Nanobody substitutions against a bacterial ASCH domain-containing protein

The target was a bacterial ASCH domain-containing protein, with this sequence: MRVMRIRRPSYDAIMAGQKTLEVRVGYDHIKRYQGGEVIQLETSGASATLRIKAIRTYANFEEMLAVEEWQKIAPDAGDASTALRLIREIYPPEKEALGVYVFEVEPVTD

The starting nanobody, numbered sequentially along its chain: QVQLVESGGGLVQAGGSLRLSCAASGSVSSNAPTGWYRQAPGKQRELVAAINSDGFTNYADSVKGRFTLSRDNAKNTVYLQMNSLKPEDTAVYYCNVRGRGSYWGQGTQVTVSS

Folding the sequences together gives this model.
Amino acid sequence: MRVMRIRRPSYDAIMAGQKTLEVRVGYDHIKRYQGGEVIQLETSGASATLRIKAIRTYANFEEMLAVEEWQKIAPDAGDASTALRLIREIYPPEKEALGVYVFEVEPVTD
Amino acid sequence: QVQLVESGGGLVQAGGSLRLSCAASGSVSSNAPTGWYRQAPGKQRELVAAINSDGFTNYADSVKGRFTLSRDNAKNTVYLQMNSLKPEDTAVYYCNVRGRGSYWGQGTQVTVSS
């Protein structure tokens, strides 16, 4: 079972059902995930089991946000432009250029 | 693996209507985000309308109120109803489905005569 590490606020938003989309850039290890795969989501002091419902790719964050709901990516951002700015603080332009991967996820309770 | 079949284009007079269809087959989710894009000669391809996995729709400002996007999950088909067509809507219209890759149809010509 692959392990995905995440920051605690995003972990909590996923487990609360507010965040259903996790955004990554095209590092080699990110490209190995598959749709339907069950993974372990880990943060400091907690872990949970998720199912990857789907994986979608985009050339950049703006293309992604034209199609995906920013509320499901960053529920506390307040608007789409803030969500974009927050994502670009994590991933500078050279990392965005690796390609954008959207993981649609859900907790596995059983 | 994914095949897209677009249909419904053609020649129509200004003020008329057309309905475009995009039928997807192969390894694609029935709720995969799907969009219609258009490209006029000498212009860049632009987004017209998109529907996401939750059914939320987004429209370009130039088509709001005139175009309606809908999805029939049982047929794995997305429809673009285009009303009150204008000559500036003339373009090749492309269906795009988002999955592990970006999948494009071959395009369907829409021509609006004045």
């Amino acid at each position: 079972m692959r392990v995905m590490r995440i920051r605690r606020p995003s972990y909590d938003a996923i487990m609360a059902g507010q965040k259903t989309l996790e955004v990554r850039v095209g590092y080699d290890h990110i490209k190995r995930y598959q749709g339907g795969e069950v993974i372990q989501l880990e943060t400091s002091g907690a872990s949970a089991t998720l199912r990857i419902k789907a994986i979608r790719t985009y050339a950049n964050f703006e293309e992604m946000l034209a199609v995906e709901e920013w509320q499901k990516i960053a529920p506390d951002a307040g608007d789409a432009s803030t969500a974009l700015r927050l994502i670009r603080e994590i991933y500078p332009p050279e990392k965005e250029a690796l390609g954008v991967y959207v993981f649609e996820v859900e907790p596995v309770t059983d | 693996q994914v095949q897209l079949v677009e249909s419904g284009g053609g020649l129509v007079q200004a003020g008329g209507s057309l309905r475009l269809s995009c039928a997807a087959s192969g390894s694609v989710s029935s709720n995969a985000p799907t969009g219609w894009y258009r490209q006029a000669p000498g212009k860049q391809r632009e987004l017209v309308a998109a529907i996401n996995s939750d059914g939320f729709t987004n429209y370009a400002d130039s088509v709001k109120g005139r175009f309606t996007l809908s999805r029939d999950n049982a047929k794995n088909t997305v429809y673009l109803q285009m009303n009150s067509l204008k000559p500036e809507d003339t373009a090749v219209y492309y269906c795009n489905v988002r999955g592990r890759g970006s999948y494009w149809g071959q395009g369907t010509q829409v021509t609006v005569s004045s």

All structures and binding outcomes here were computed rather than measured.

1. Incorporating asparagine 58 to lysine in the nanobody's CDR2 and glycine 99 to leucine in CDR3 was predicted to boost affinity. Asn58 had hydrogen-bonded to the backbone of target Ala66. The longer, positive lysine instead bonded to the backbone of Leu65 and Glu68, lay against Val67 and formed a salt bridge with Glu69. A repulsion between binder Asp54 and that glutamate also disappeared. Leu99 simply kept glycine's backbone bond to target Thr57, so lysine seemed the likelier contributor. This candidate became the current lead.

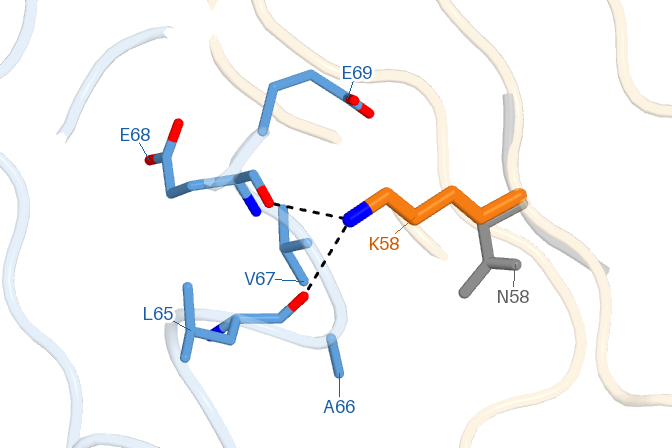
Asparagine 58 to lysine beside target Leu65 through Glu69, with the old side chain gray, the new one orange and target residues blue. These views use one predicted model apiece and draw its polar contacts as dashes; a bond that most other predictions lack is treated as absent in the text.

2. With aspartate 54 to tyrosine in CDR2 and glycine 101 to aspartate in CDR3, we expected stronger binding than the current lead's. Asp54 had only grazed target Lys72, whereas tyrosine hydrogen-bonded to Thr20 and rested against Glu69 and Lys72, probably a better fit than an acid near a glutamate. Asp101 made no lasting contact. Binder Leu47 and Asn52 gained contacts with target Val67, although Lys58 lost its backbone bonds. Both substitutions were carried forward.

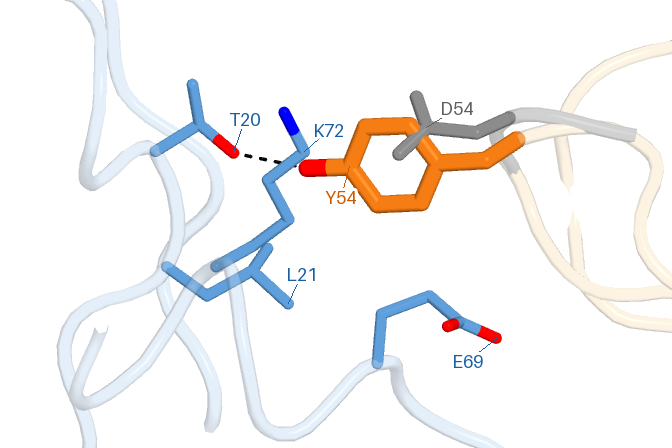
Aspartate 54 to tyrosine, with target Thr20, Leu21, Glu69 and Lys72.

3. For serine 53 to tryptophan and phenylalanine 56 to lysine, both in CDR2, predicted binding went sharply downward. Ser53 had hydrogen-bonded to target Arg56, and Phe56 had leaned on Glu69. The candidate could not be placed reliably on the target. Lysine might have suited the glutamate, so crowding by tryptophan was a plausible, unproven cause.

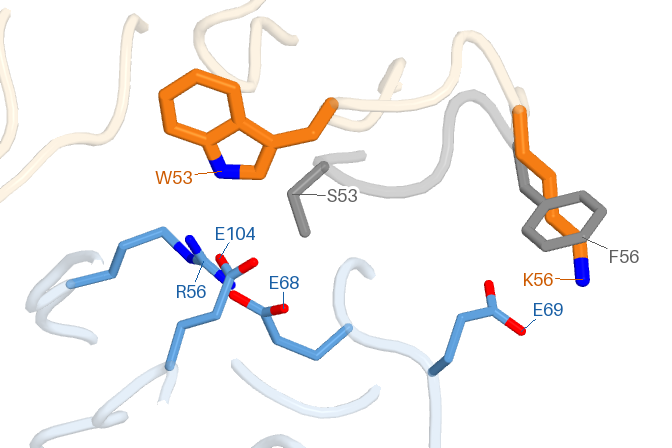
Serine 53 to tryptophan and phenylalanine 56 to lysine, laid onto the earlier pose near target Arg56, Glu68, Glu69 and Glu104.

4. The predicted outcome of tyrosine 54 to leucine and phenylalanine 56 to tyrosine was a large loss of binding. Both original rings had lain against target Glu69. Now the nanobody sat differently, with Leu54 brushing target Ala80 and Ser81, and Tyr56 against Glu62 and Leu84. These modest chemical changes had apparently unsettled CDR2's hold on its site.

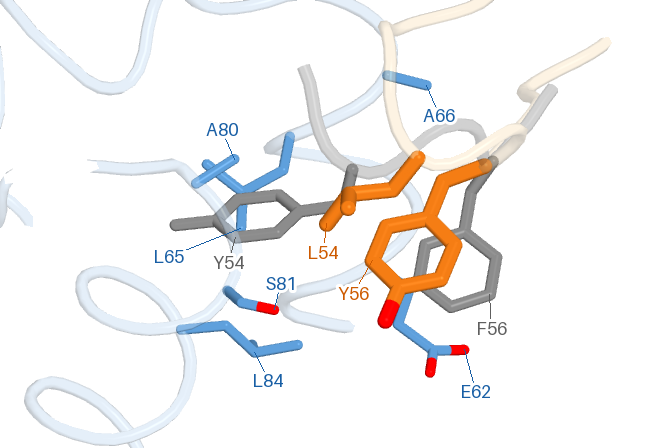
Tyrosine 54 to leucine and phenylalanine 56 to tyrosine, with the old binder laid onto the new pose near target Glu62, Ala80, Ser81 and Leu84.

5. Introducing serine 53 to alanine and phenylalanine 56 to asparagine raised the predicted affinity. Alanine gave up serine's hydrogen bond to target Arg56 and only skimmed Arg56 and Glu104. Asn56 stayed against target Glu69 and added a hydrogen bond, which an amide can donate to a carboxylate and a phenyl ring cannot. That may have outweighed the lost bond, and the pair entered the current lead.

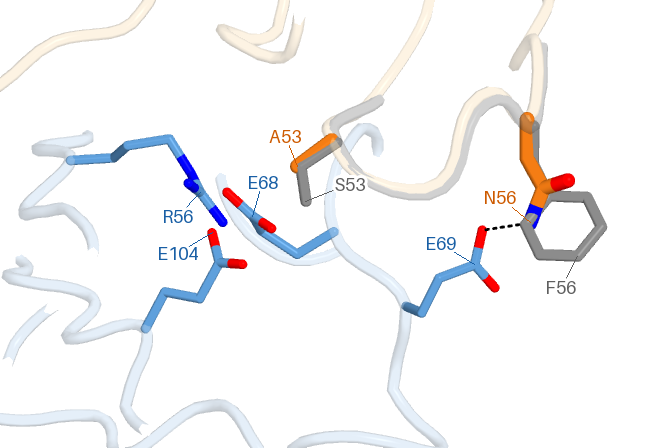
Serine 53 to alanine and phenylalanine 56 to asparagine, with target Arg56, Glu68, Glu69 and Glu104.

6. For the CDR3 variant with arginine 98 to asparagine and arginine 100 to threonine, we expected far weaker binding than the current lead's. Arg98 had formed a salt bridge with target Glu63, lain against Arg56 and Tyr58, and bonded to the Thr57 backbone. Arg100 had reached the backbone of target Lys31 and Tyr33, while its own backbone bonded to Ile55 and Thr57. No dependable pose emerged, plausibly because the short, neutral replacements lacked arginine's reach and charge.

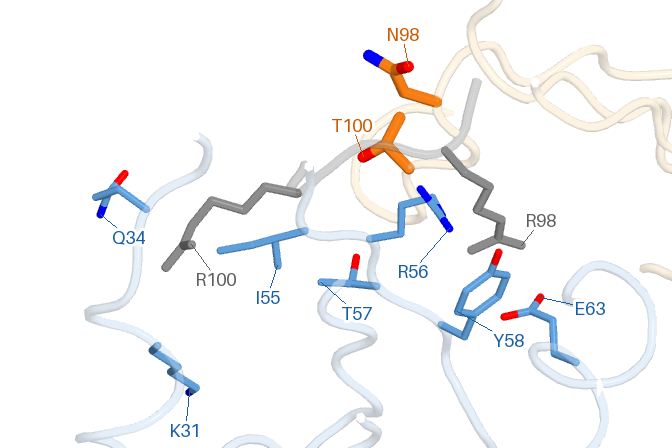
Arginine 98 to asparagine and arginine 100 to threonine, laid onto the earlier pose near target Lys31, Ile55, Thr57, Tyr58 and Glu63.

7. Alanine 50 to aspartate and tyrosine 54 to phenylalanine, both in CDR2, sent predicted binding steeply down. Ala50 had touched target Val67, and aspartate would put a charge against that nonpolar side chain. Phenylalanine lacked the hydroxyl that suited target Thr20. The model found no convincing placement, so the two costs could not be separated.

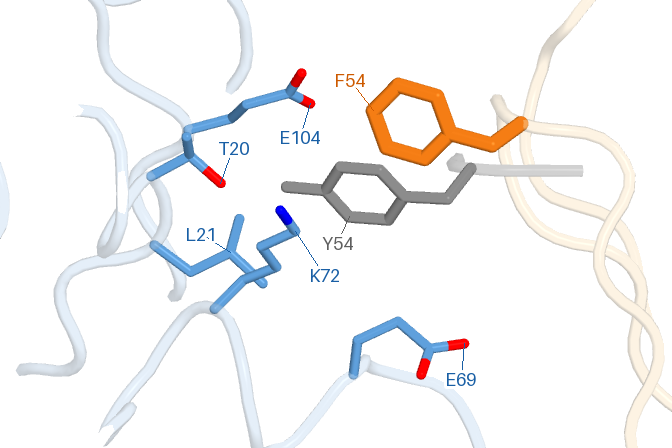
Tyrosine 54 to phenylalanine, laid onto the earlier pose near target Thr20, Leu21, Glu69 and Lys72.

8. The computed outcome of asparagine 56 to tyrosine and leucine 99 to phenylalanine was a severe loss of binding. Asn56 had bonded to target Glu69, and Leu99 to the Thr57 backbone. No pose could be trusted. Size alone at position 56 was a poor explanation, since phenylalanine had fitted there earlier. Tyrosine's hydroxyl, or a ring close to the target strand at position 99, may have interfered.

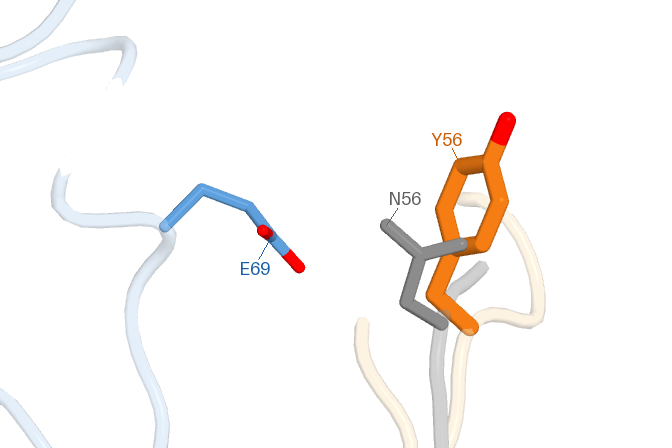
Asparagine 56 to tyrosine, laid onto the earlier pose beside target Glu69.

9. Incorporating lysine 58 to serine and arginine 98 to glycine was predicted to reduce affinity greatly. Lys58 had paired with target Glu69 and touched Val67, while Arg98 had paired with Glu63. The nanobody's position became uncertain, probably because both salt bridges were removed along with the packing that long side chains provide.

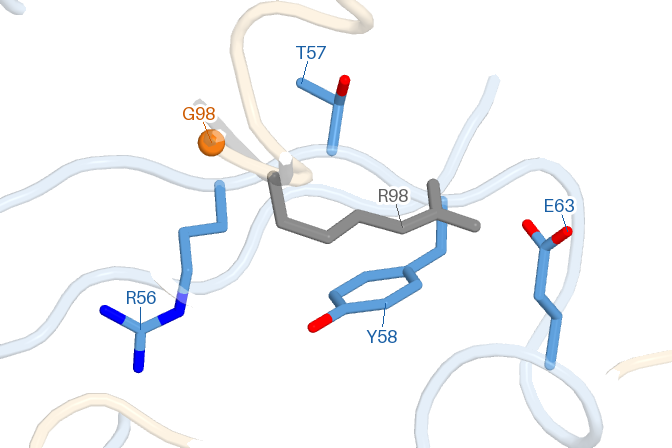
Arginine 98 to glycine, laid onto the earlier pose near target Arg56, Thr57, Tyr58 and Glu63.

10. With asparagine 52 to proline in CDR2 and arginine 98 to isoleucine, we expected binding well below the current lead's. Asn52 had hydrogen-bonded to target Glu69 and the Val67 backbone. Proline cannot donate such bonds and may have distorted the loop, while isoleucine could not replace arginine's charge pairing with target Glu63. No credible complex was obtained.

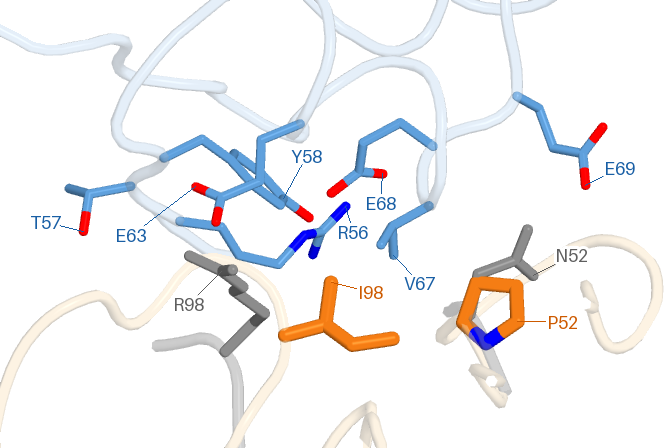
Asparagine 52 to proline and arginine 98 to isoleucine, laid onto the earlier pose near target Tyr58, Glu63, Val67 and Glu69.

11. For tyrosine 54 to serine and, in CDR3, serine 102 to asparagine, predicted binding stayed about level. Ser54 lost tyrosine's contacts with target Thr20 and Lys72 and hardly reached Glu69. Meanwhile Asn102 bonded to both the backbone and side chain of target Thr57, which serine had only grazed, and binder Leu99 gained another bond there. Gains in one loop may have offset losses in the other. The current lead was retained.

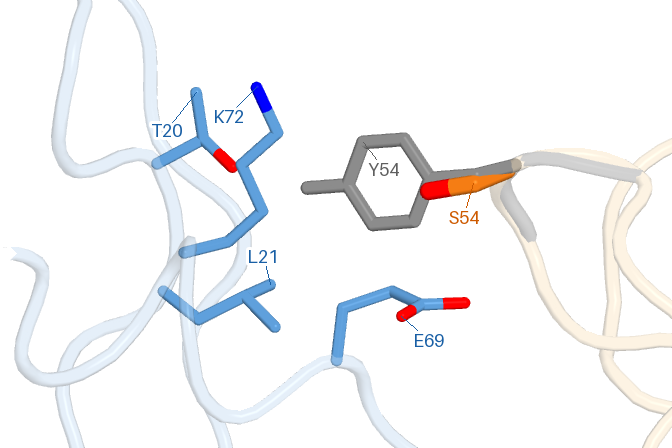
Tyrosine 54 to serine, with target Thr20, Leu21, Glu69 and Lys72.

12. The modelled outcome of lysine 58 to glutamate and arginine 98 to isoleucine was a large loss of binding. The original residues had formed salt bridges with target Glu69 and Glu63, respectively. The candidate lacked a reliable pose, consistent with losing both attractions and bringing a negative charge toward an acidic loop.

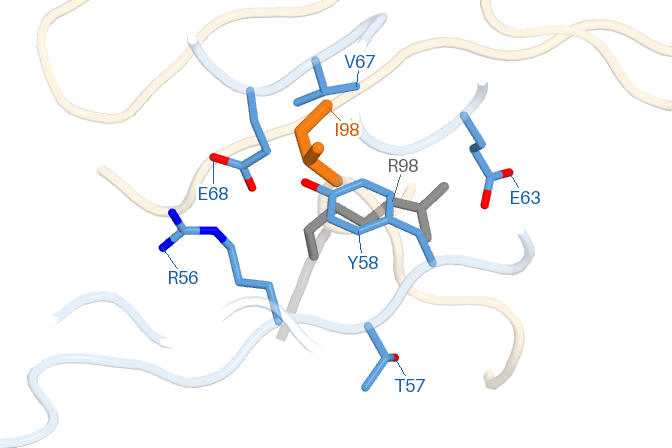
Arginine 98 to isoleucine, laid onto the earlier pose near target Arg56, Thr57, Tyr58 and Glu63.

13. Introducing alanine 53 to arginine and lysine 58 to methionine cut the predicted affinity sharply. Ala53 had sat at the edge of target Arg56, where another arginine could bring crowding and repulsion. Methionine kept roughly lysine's length but could not form its salt bridge with target Glu69. With no settled pose, either explanation remained possible.

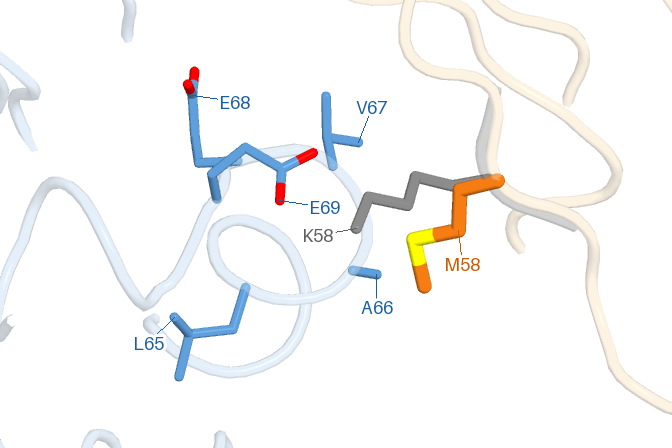
Lysine 58 to methionine, laid onto the earlier pose beside target Leu65 through Glu69.

14. For the variant with alanine 50 to valine and leucine 99 to glycine, we expected tighter binding than the current lead's. Val50 kept alanine's contact with target Val67 and offered it more nonpolar surface. The restored Gly99 kept the backbone bond to target Thr57, which needed no side chain. Framework Tyr37 gained a hydrogen bond to target Glu63. Binder Lys58 traded its salt bridge for a bond to the Leu65 backbone and contact with Ala66, and Asn56 stopped packing against Glu69. The interface may have settled more snugly, and both substitutions were kept.

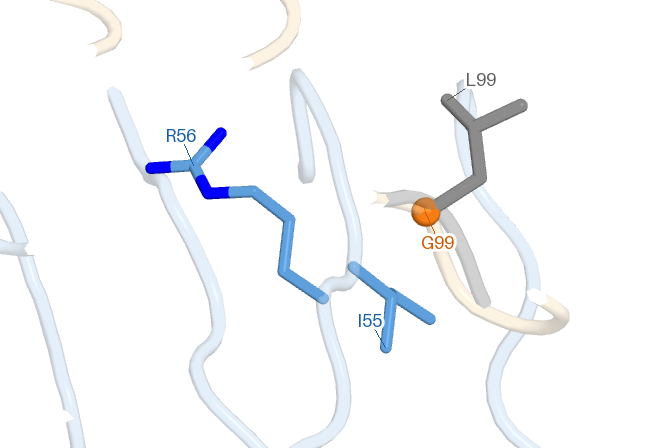
Leucine 99 to glycine, with target Ile55 and Arg56.

15. Asparagine 52 to isoleucine and arginine 98 to methionine drove predicted binding far downward. Ile52 touched target Val67 and Glu69, and Met98 touched Tyr58 and Val67, but the original hydrogen bonds and the Glu63 salt bridge were gone. Binder Tyr37 and Tyr54 also lost their bonds to target Glu63 and Thr20. Nonpolar contact seemed a poor replacement for those polar interactions.

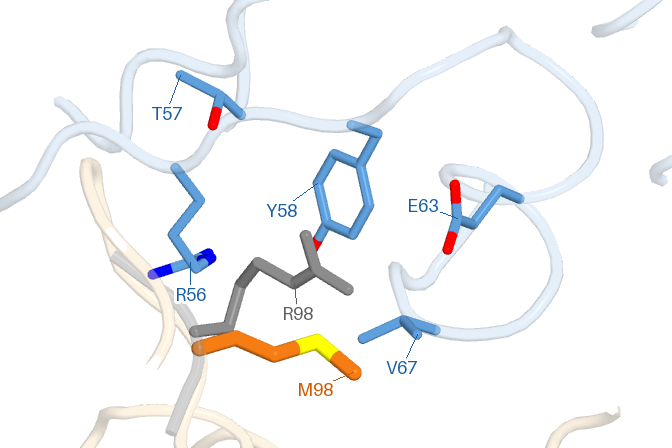
Arginine 98 to methionine, with target Arg56, Thr57, Tyr58, Glu63 and Val67.

16. The predicted outcome of asparagine 52 to glutamine and asparagine 56 to glycine was a major loss of binding. Both asparagines had hydrogen-bonded to target Glu69. The longer Gln52 kept the bond to the Val67 backbone but merely rested against Glu69, and Gly56 made no persistent contact. Binder Tyr37 also lost its bond to target Glu63. Leaving Glu69 without these donors was a likely cause.

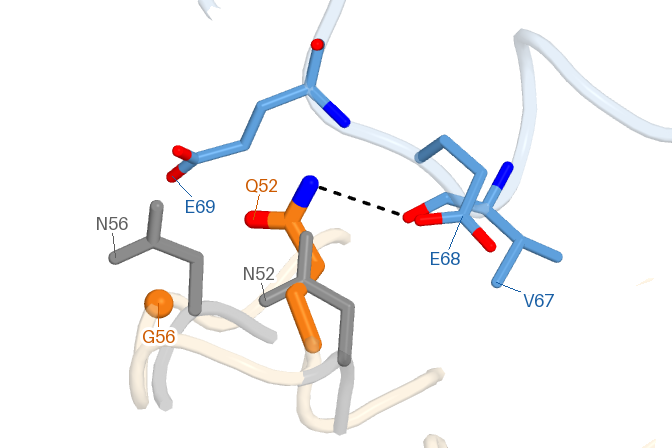
Asparagine 52 to glutamine and asparagine 56 to glycine, with target Val67, Glu68 and Glu69.

17. Incorporating arginine 98 to asparagine and arginine 100 to leucine was predicted to reduce affinity. In a shifted pose, Asn98 kept contact with target Arg56 and the Thr57 backbone but lost the Glu63 salt bridge. Leu100 touched only target Gly35, giving up all of arginine's hydrogen bonds. New salt bridges from binder Arg45 to Glu63 and from Lys58 to Glu69 may have cushioned the loss, but the current lead stayed ahead.

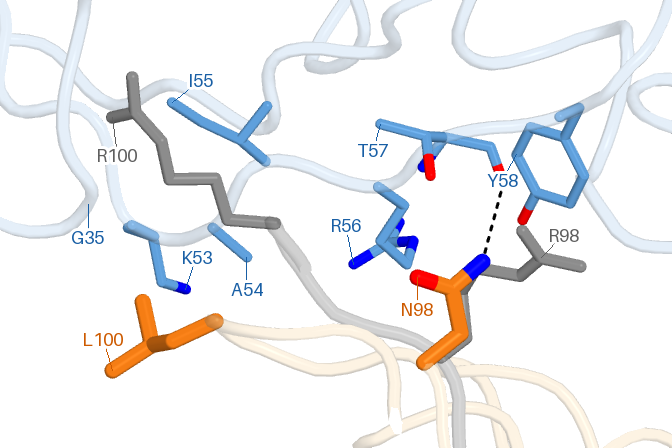
Arginine 98 to asparagine and arginine 100 to leucine, with the old binder laid onto the new pose near target Gly35 and Lys53 through Tyr58.

The best design was candidate 14, which had a confidently modelled interface and was predicted to bind far better than the start. It carried Val50, Ala53, Tyr54, Asn56, Lys58 and Asp101, with position 99 back at glycine.

Its sequence was: QVQLVESGGGLVQAGGSLRLSCAASGSVSSNAPTGWYRQAPGKQRELVAVINAYGNTKYADSVKGRFTLSRDNAKNTVYLQMNSLKPEDTAVYYCNVRGRDSYWGQGTQVTVSS

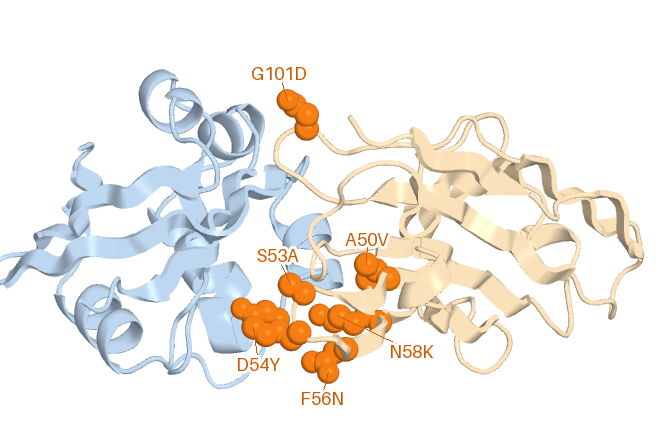
The final complex, with the target pale blue, the binder pale orange and side chains that differ from the start as orange spheres.

So what did this target want? Because substitutions came in pairs, individual preferences remained inferences. In CDR3, the predictions favored Arg98 for its salt bridge with target Glu63 and Arg100 for its reach to the Lys31 and Tyr33 backbone. Between them, glycine sufficed for backbone pairing with target Thr57.

In CDR2, they favored a small nonpolar residue, valine, at 50 against target Val67, and asparagines at 52 and 56 to donate hydrogen bonds to Glu69. Lys58 suited the backbone of the target's Leu65 and Glu68, and its salt bridge proved dispensable. Tyr54 fitted beside target Thr20 and Lys72, although serine was tolerated when accompanied by Asn102. Binder Pro33, Tyr37 and Leu47 supported the interface without being varied.

The predictions argued against replacing the CDR3 arginines, Asn52 or Lys58, and against large side chains at 53, acids at 50 or 58, tyrosine at 56 and phenylalanine at 99. Overall, they favored positive charges and hydrogen-bond donors toward the target's glutamates and exposed backbone, with compact nonpolar packing around its Val67.